# Fitting an antibody to a UPF0102 protein

The starting design is an antibody Fv modelled against a helix and a neighbouring loop and strand of the UPF0102 protein HMPREF0043_01988 from Actinomycetaceae.

Target: MSFTVPALSVDAGARELGEWGEEVAARLLTAHGYAVLARNWRCRHGELDIVASAPAASTVVGVEVKTRRKGGRVGAIEAVSPEKAARLRRLLAAWADEHDARCDRLRVDLLAITVDDAGECLVEHVEGLS

Starting design: VH: EVQLQQSGPELVQPGASVKISCKTSGYTFTDDEMHWVKQSHGKSLEWIGGIDPEDGETSYKQSFKDKATLTVDKSSSTAYMELNSLTSEDSAVYYCATNYSLYWGQGTLVTVSA VL: DILLTQSPAILSVSPGERVSFSCRASQSVRFWLHWFQQRINGSPRLLIEYIYNLASGIPSRFSGSGSGTDFTLTINSVESEDIADYYCQQDRTDPITFGSGTKLEIK

A model of the two together, with the target as the first chain:
């Protein structure tokens, strides 16, 4: 995967790591032909990390970004629970109504980012959360 | 495993009240809204209202505003619906459901004898 | 209130046939259209949410389509376990409303 990764402080805590991960996600989506429409959109019912238009015509995607450092417990980033996925789909439908989005489909994705001690990141993009 | 276990069937006289319970397990009770749905025999489903278990905030379909009262008990992870001033038109199966229908209770039959 | 009209009231088909259920809304519900199955003596069960999204554990023979005011649930090869009532539901506009249902019978 080729794009410019922003700098991350060795001492970055969870808040900084999360902000860094969202910036990585936005850059990666842009590099793959997505157009970012919103970041950290909030309403009374919750928040969407990224809203983007997919390269395929007429699909708007809500992207949940999960970031962790390698060196904690072994294993993949925890899957989005059914309850969280349902909330994200509702939030995306609300975003589409508020912005009068002209699209045929809505989709919710996960971008899972793992950064290791050497500063290398592994990104897994799960299209279409169930 | 997520479970919503409702209280058992009720046979009551007109004018009485009933309180139906919906005990939950297998998820964090305060993370999801709880909704209640009426199904009269041979008829479709009708939304009654919902409650946010975190702060107790409720919403009701207008026709149920004076009929139903929704409450929760966080300590027992239980939602309740009280129906007052019962008439034969209130005879139905009543369901609790979380997060707009991911999980449903088994239903509680209420029969109001004329 | 948004009225959801389902047609027909009863579908009677043979096992293995493709069947489609229609739901028509009195005004646009955009993406806020969901489908439920209810077997005899059972609770409603979410099949599809937001027009297209198959709920967890639902067989892939079920699919949804449509937009705006016209929606379709399809079973591409009906099985005997699919005997049930099927409901559409919208939650774009309060109050939440359900369609009148379509009963599926298997010959």

The prefixes H: and L: mark heavy- and light-chain residues, numbered sequentially along each chain; unprefixed residues belong to the target. All structures and effects on binding described here come from computation rather than experiment.

CDR-H3 covers one end of the helix, from Pro82 to Arg90. Further along, L:Tyr50 and L:Trp32 lie against Arg90 and Ala93, while L:Glu49 pairs with Arg89, and L:Arg30 and L:Arg92 with Asp97. L:Phe31 rests on the stretch from Cys103 to Leu106. Each trial is compared with the baseline, the best design so far.

## Trial 1

What happens when CDR-L1 takes L:R30L and L:F31D together?

The pair is predicted to be severely damaging, and the model finds no reliable binding position. Leucine cannot reproduce L:Arg30's salt bridges to Asp97 and Asp100, while aspartate replaces the ring covering Cys103 to Leu106 with a charge. Either could be responsible.

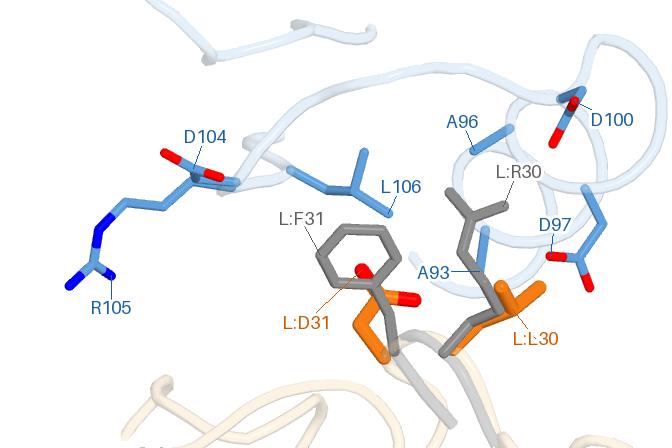
L:R30L and L:F31D laid onto the earlier pose near Asp97, Asp100 and Leu106, with old side chains gray, new ones orange and target residues blue. Each close-up shows one of several predicted models, with close polar atoms joined by dashes; the text follows the consensus of the predictions, so the two can differ.

## Trial 2

How does L:R30F fare alone?

By the model, it is far less likely to bind, and its placement is uncertain. Phenylalanine offers neither arginine's salt bridges nor its hydrogen bond to the Ala101 backbone, so a nonpolar ring probably suits this acidic patch poorly.

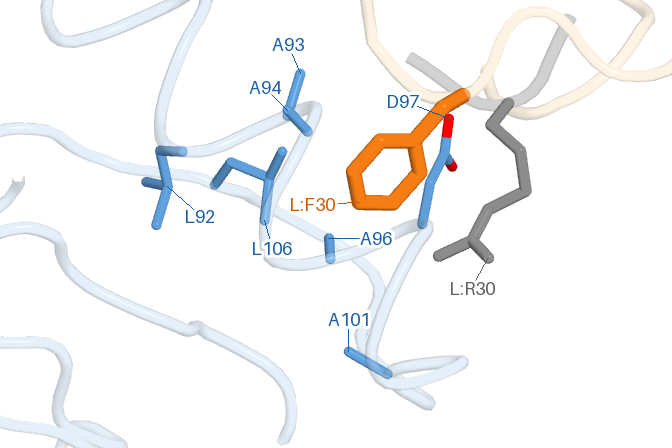
L:R30F laid onto the earlier pose near Ala96, Asp97 and Ala101.

## Trial 3

What follows from H:Y100W with L:F31V?

They are predicted to destabilize the complex greatly, leaving no dependable pose. Tryptophan enlarges the CDR-H3 ring that lay on Arg90, and valine may be too short to cover Cys103 to Leu106. This trial cannot separate their effects.

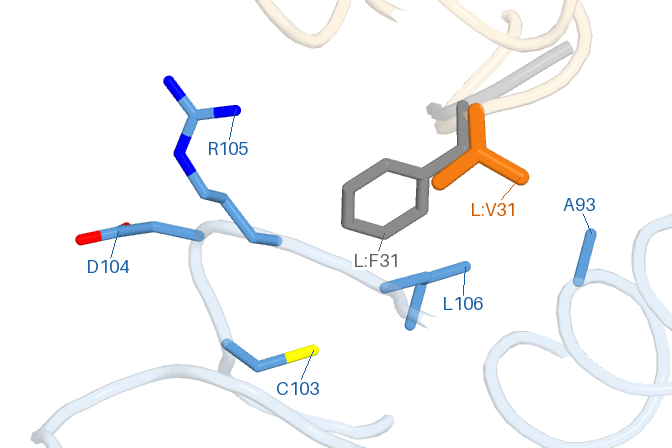
L:F31V laid onto the earlier pose near Cys103, Asp104, Arg105 and Leu106.

## Trial 4

What does one added hydroxyl, L:F31Y, do?

It is predicted to be highly damaging, again without a settled pose. Phenylalanine's seat on Cys103 to Leu106 may lack room or a partner for a hydroxyl. Together with the aspartate and valine variants, this suggests a need for a purely nonpolar ring.

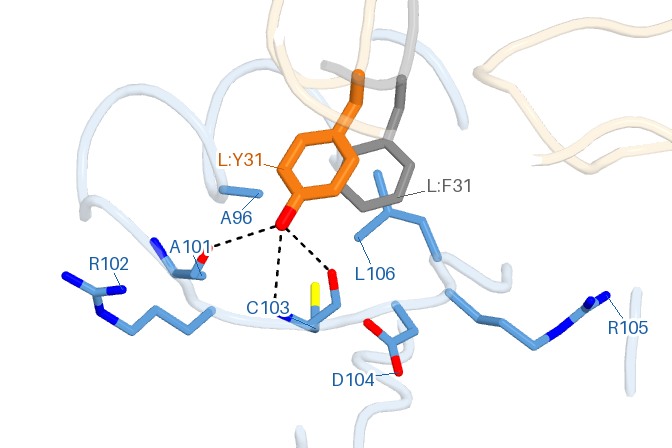
L:F31Y near Cys103, Asp104, Arg105 and Leu106.

## Trial 5

What is the effect of a smaller CDR-L1 ring, L:W32F?

The substitution is predicted to be advantageous and enters the baseline. Tryptophan touches Arg90, Ala93 and Ala94 and hydrogen-bonds to Asp97. Phenylalanine gives up that bond and Ala94 but packs against Arg90, Ala93 and Asp97, while L:Arg30 gains packing on Asp100. Fit against the helix seems to matter more than the hydrogen bond.

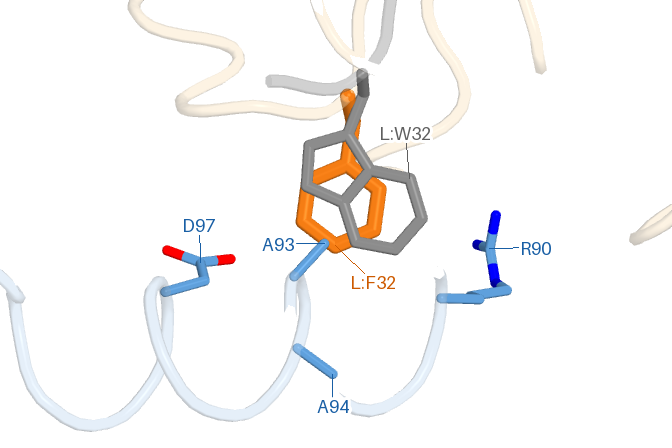
L:W32F beside Arg90, Ala93, Ala94 and Asp97.

## Trial 6

How does the design respond to L:Y50S plus L:R92P?

It becomes much less likely to bind, by the model, which cannot place it with confidence. Serine removes the CDR-L2 ring spanning Arg89, Arg90 and Ala93. Proline removes CDR-L3's salt bridge to Asp97 and constrains the backbone. Either loss could account for the result.

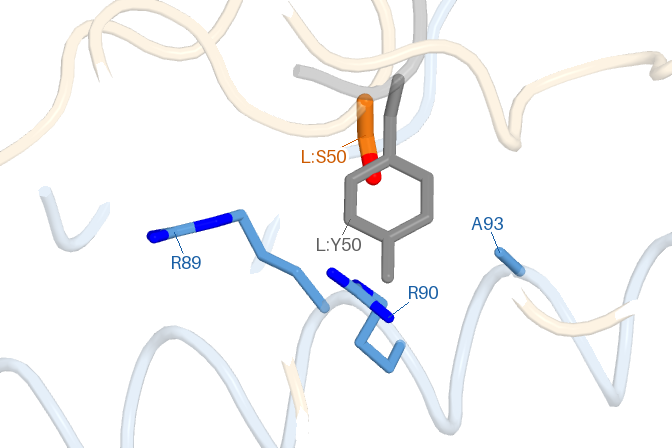
L:Y50S near Arg89, Arg90 and Ala93.

## Trial 7

What comes of combining H:D32F and L:R30N?

The combination is predicted to stabilize the complex and is carried forward. In CDR-H1, an aspartate with no lasting target contact becomes a ring lying on Glu83 and Arg87. L:Asn30 gives up arginine's salt bridges and bonds to the target backbone, but hydrogen-bonds to Asp97. Neither substitution can be credited alone, though position L:30 evidently need not be charged.

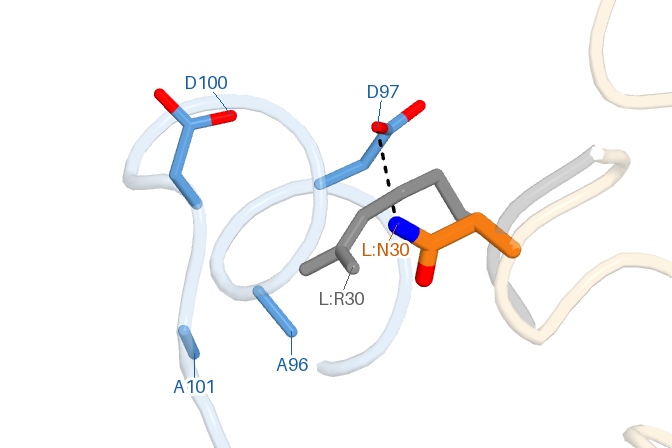
L:R30N near Ala96, Asp97, Asp100 and Ala101.

## Trial 8

Where do L:E49W and L:Y50D lead?

A large destabilization is predicted, with no trustworthy pose. The framework residue L:Glu49 loses its salt bridge to Arg89, and L:Tyr50 its ring. Moving the acid one position along apparently does not compensate, although the individual costs are unknown.

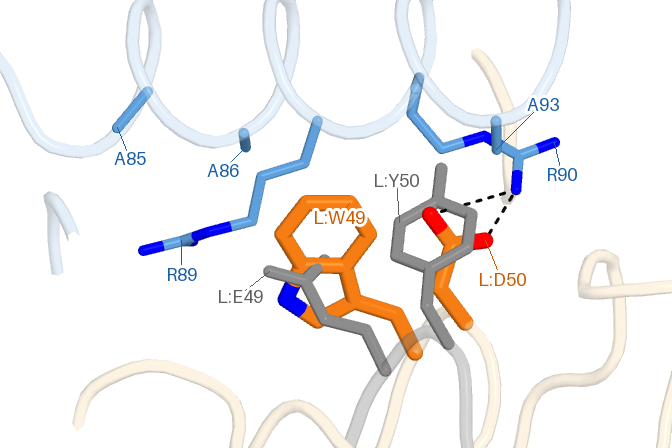
L:Y50D and L:E49W near Ala86, Arg89, Arg90 and Ala93.

## Trial 9

What does L:D91S do in CDR-L3?

It is predicted to be damaging. In the baseline, L:Asp91 holds Arg90 through a salt bridge and a backbone hydrogen bond; serine makes no lasting contact. L:Phe32 also loses Arg90, and H:Phe32 loses Arg87, suggesting that the charge pair helps organize the surrounding packing.

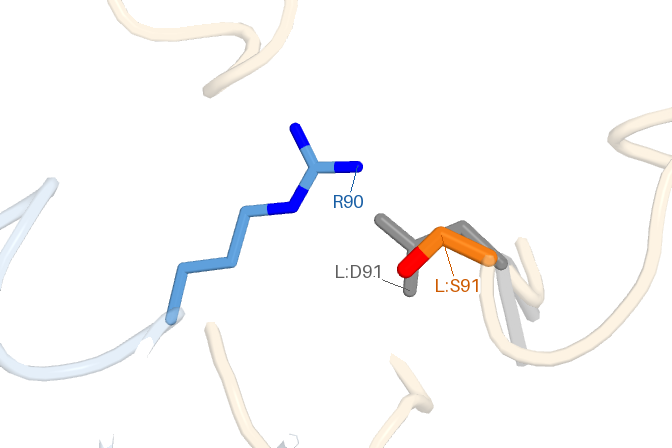
L:D91S beside Arg90.

## Trial 10

What if two aromatics change, through H:Y100F and L:Y50W?

The model makes this variant far less likely to bind. H:Phe100 keeps Ala86 and Arg90 and adds Arg87, L:Trp50 touches the same residues as tyrosine, and H:Leu102 gains Ala86. However, H:Phe32 loses Arg87 and L:Phe32 loses Arg90. The new rings may disturb their neighbours, but these contacts do not fully explain so large a drop.

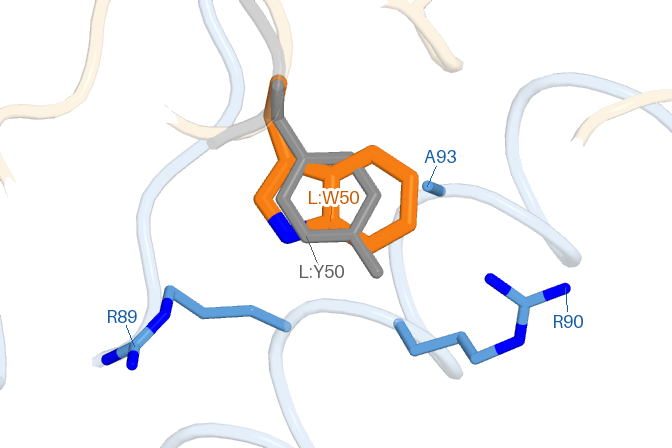
L:Y50W against Arg89, Arg90 and Ala93.

## Trial 11

How does L:F32W behave in the current baseline?

Restoring tryptophan is predicted to destabilize the complex. It regains Ala94 and its hydrogen bond to Asp97, but L:Asn30 loses its own bond to Asp97. The L:Asp91 backbone bond to Arg90 and a salt bridge between H:Glu33 and Arg44 also disappear. As in trial 5, the smaller ring seems to fit better.

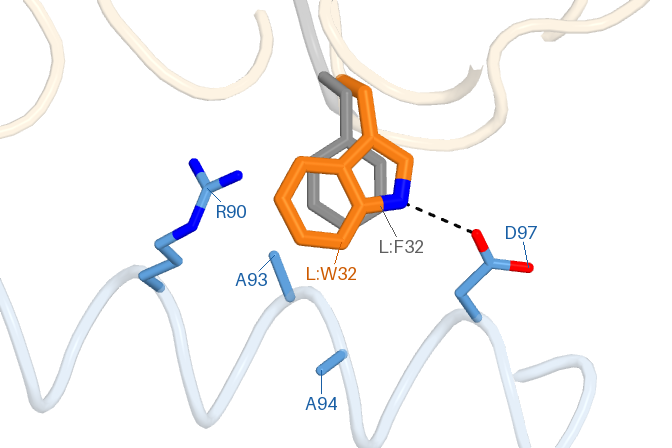
L:F32W beside Arg90, Ala93, Ala94 and Asp97.

## Trial 12

What results from L:N30S with L:F32M?

Binding is less likely, by the model. Serine still touches Asp97 but lacks asparagine's hydrogen bond, and methionine keeps Ala93 and Asp97 but loses Arg90. H:Glu33 also parts from Arg44. A shorter polar group and a flexible chain in place of a flat ring could each contribute.

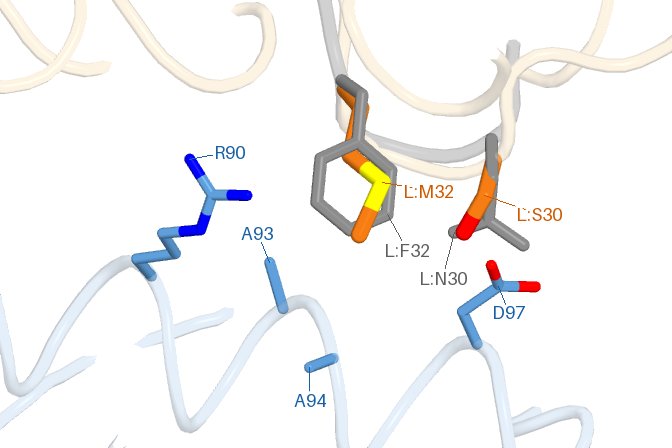
L:F32M and L:N30S near Arg90, Ala93 and Asp97.

## Trial 13

How do H:N99V and L:Y52S affect the complex?

They are predicted to be advantageous, and both join the baseline. In CDR-H3, asparagine only grazes Glu83 and Ala86, whereas valine packs against Glu83. In CDR-L2, tyrosine lies on Arg105 and bonds to the Leu106 backbone; serine instead hydrogen-bonds to Arg105, and L:Asn53 takes over the Leu106 bond. These gains appear to outweigh the loss of the bridge between H:Glu33 and Arg44, though each substitution's share is unknown.

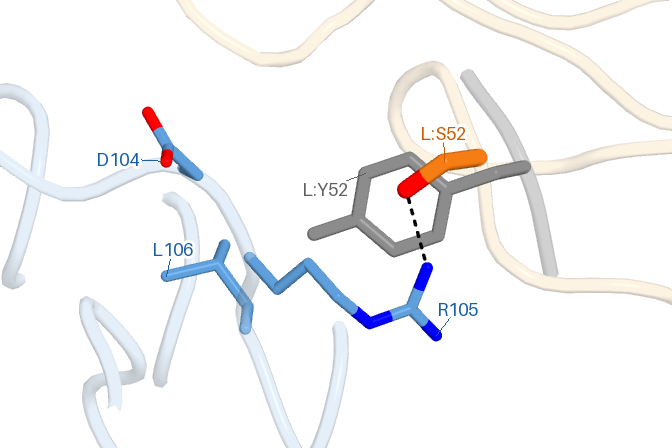
L:Y52S near Asp104, Arg105 and Leu106.

## Trial 14

What does H:Y100W do by itself?

It is predicted to be tolerated, with no clear gain, so tyrosine stays. Tryptophan keeps Ala86, Arg87 and Arg90 and also reaches His45. This points to L:F31V as the likelier problem in trial 3, although the baseline has since changed.

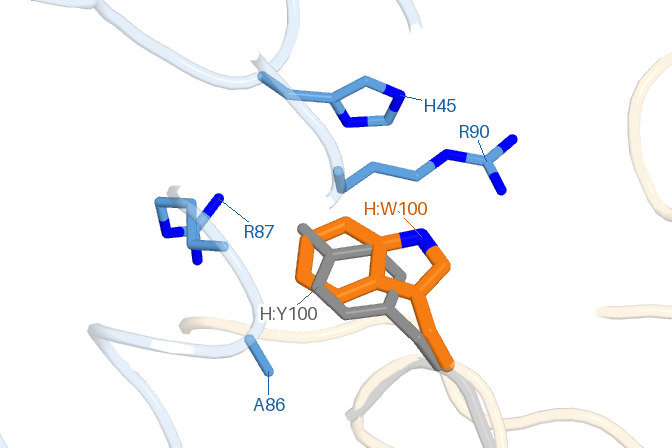
H:Y100W against His45, Ala86, Arg87 and Arg90.

## Trial 15

What is the outcome of removing a CDR-H1 side chain with H:D31G?

The model finds binding about as likely as before, and the baseline stands. This residue hydrogen-bonds to Arg87 through its backbone, which glycine retains, so the side chain probably contributes little.

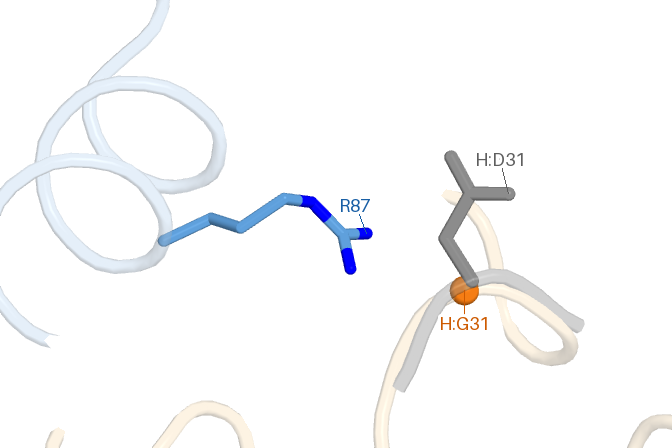
H:D31G beside Arg87.

## Trial 16

What happens with L:F32A and L:S52G?

Together they are predicted to be very damaging. Alanine loses the ring's hold on Arg90, Ala93 and Asp97, and glycine only brushes Arg105, without serine's hydrogen bond. Contacts from L:Asn30 to Asp97, L:Phe31 to Asp104 and the L:Asp91 backbone to Arg90 also go, suggesting that the paired truncations loosen the wider light-chain interface.

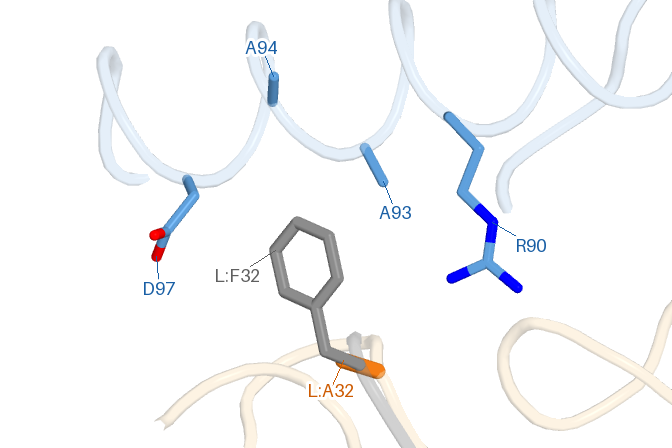
L:F32A near Arg90, Ala93, Ala94 and Asp97.

## What the target wants

The best design is the one from trial 13, carrying H:D32F, H:N99V, L:R30N, L:W32F and L:Y52S. Its interface is modelled with confidence, and it is predicted to be far more likely to bind than the start.

Final design: VH: EVQLQQSGPELVQPGASVKISCKTSGYTFTDFEMHWVKQSHGKSLEWIGGIDPEDGETSYKQSFKDKATLTVDKSSSTAYMELNSLTSEDSAVYYCATVYSLYWGQGTLVTVSA VL: DILLTQSPAILSVSPGERVSFSCRASQSVNFFLHWFQQRINGSPRLLIEYISNLASGIPSRFSGSGSGTDFTLTINSVESEDIADYYCQQDRTDPITFGSGTKLEIK

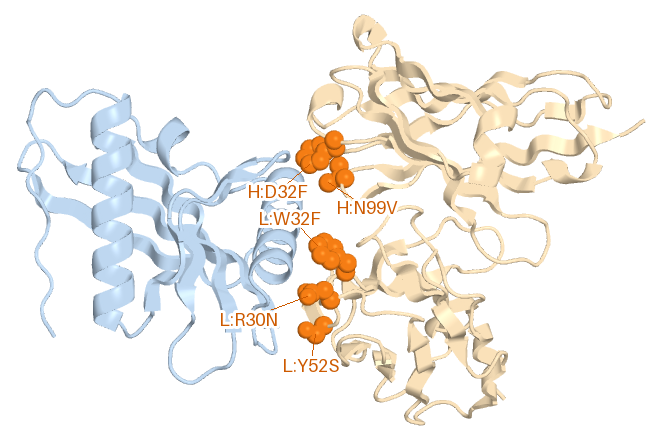
The final complex, with the target pale blue, the binder pale orange and the side chains changed from the start as orange spheres.

The predictions favor rings along the helix, supported by polar partners. Phenylalanine is preferred at L:32, over Arg90 and Ala93, and at L:31, against the adjoining loop and strand. H:100 accepts tyrosine or tryptophan, and H:31 needs only its backbone. Arg90 favors an acid at L:91. L:Tyr50, L:Glu49 and L:Arg92 look worth keeping, although they were changed only in pairs.

Also on paired evidence, the model favors H:Phe32 and H:Val99 against Glu83, asparagine at L:30 to hydrogen-bond with Asp97, and serine at L:52 beside Arg105.

The predictions argue against nonpolar residues at L:30, even an added hydroxyl at L:31, enlarging or removing the L:32 ring, and neutralizing L:Asp91.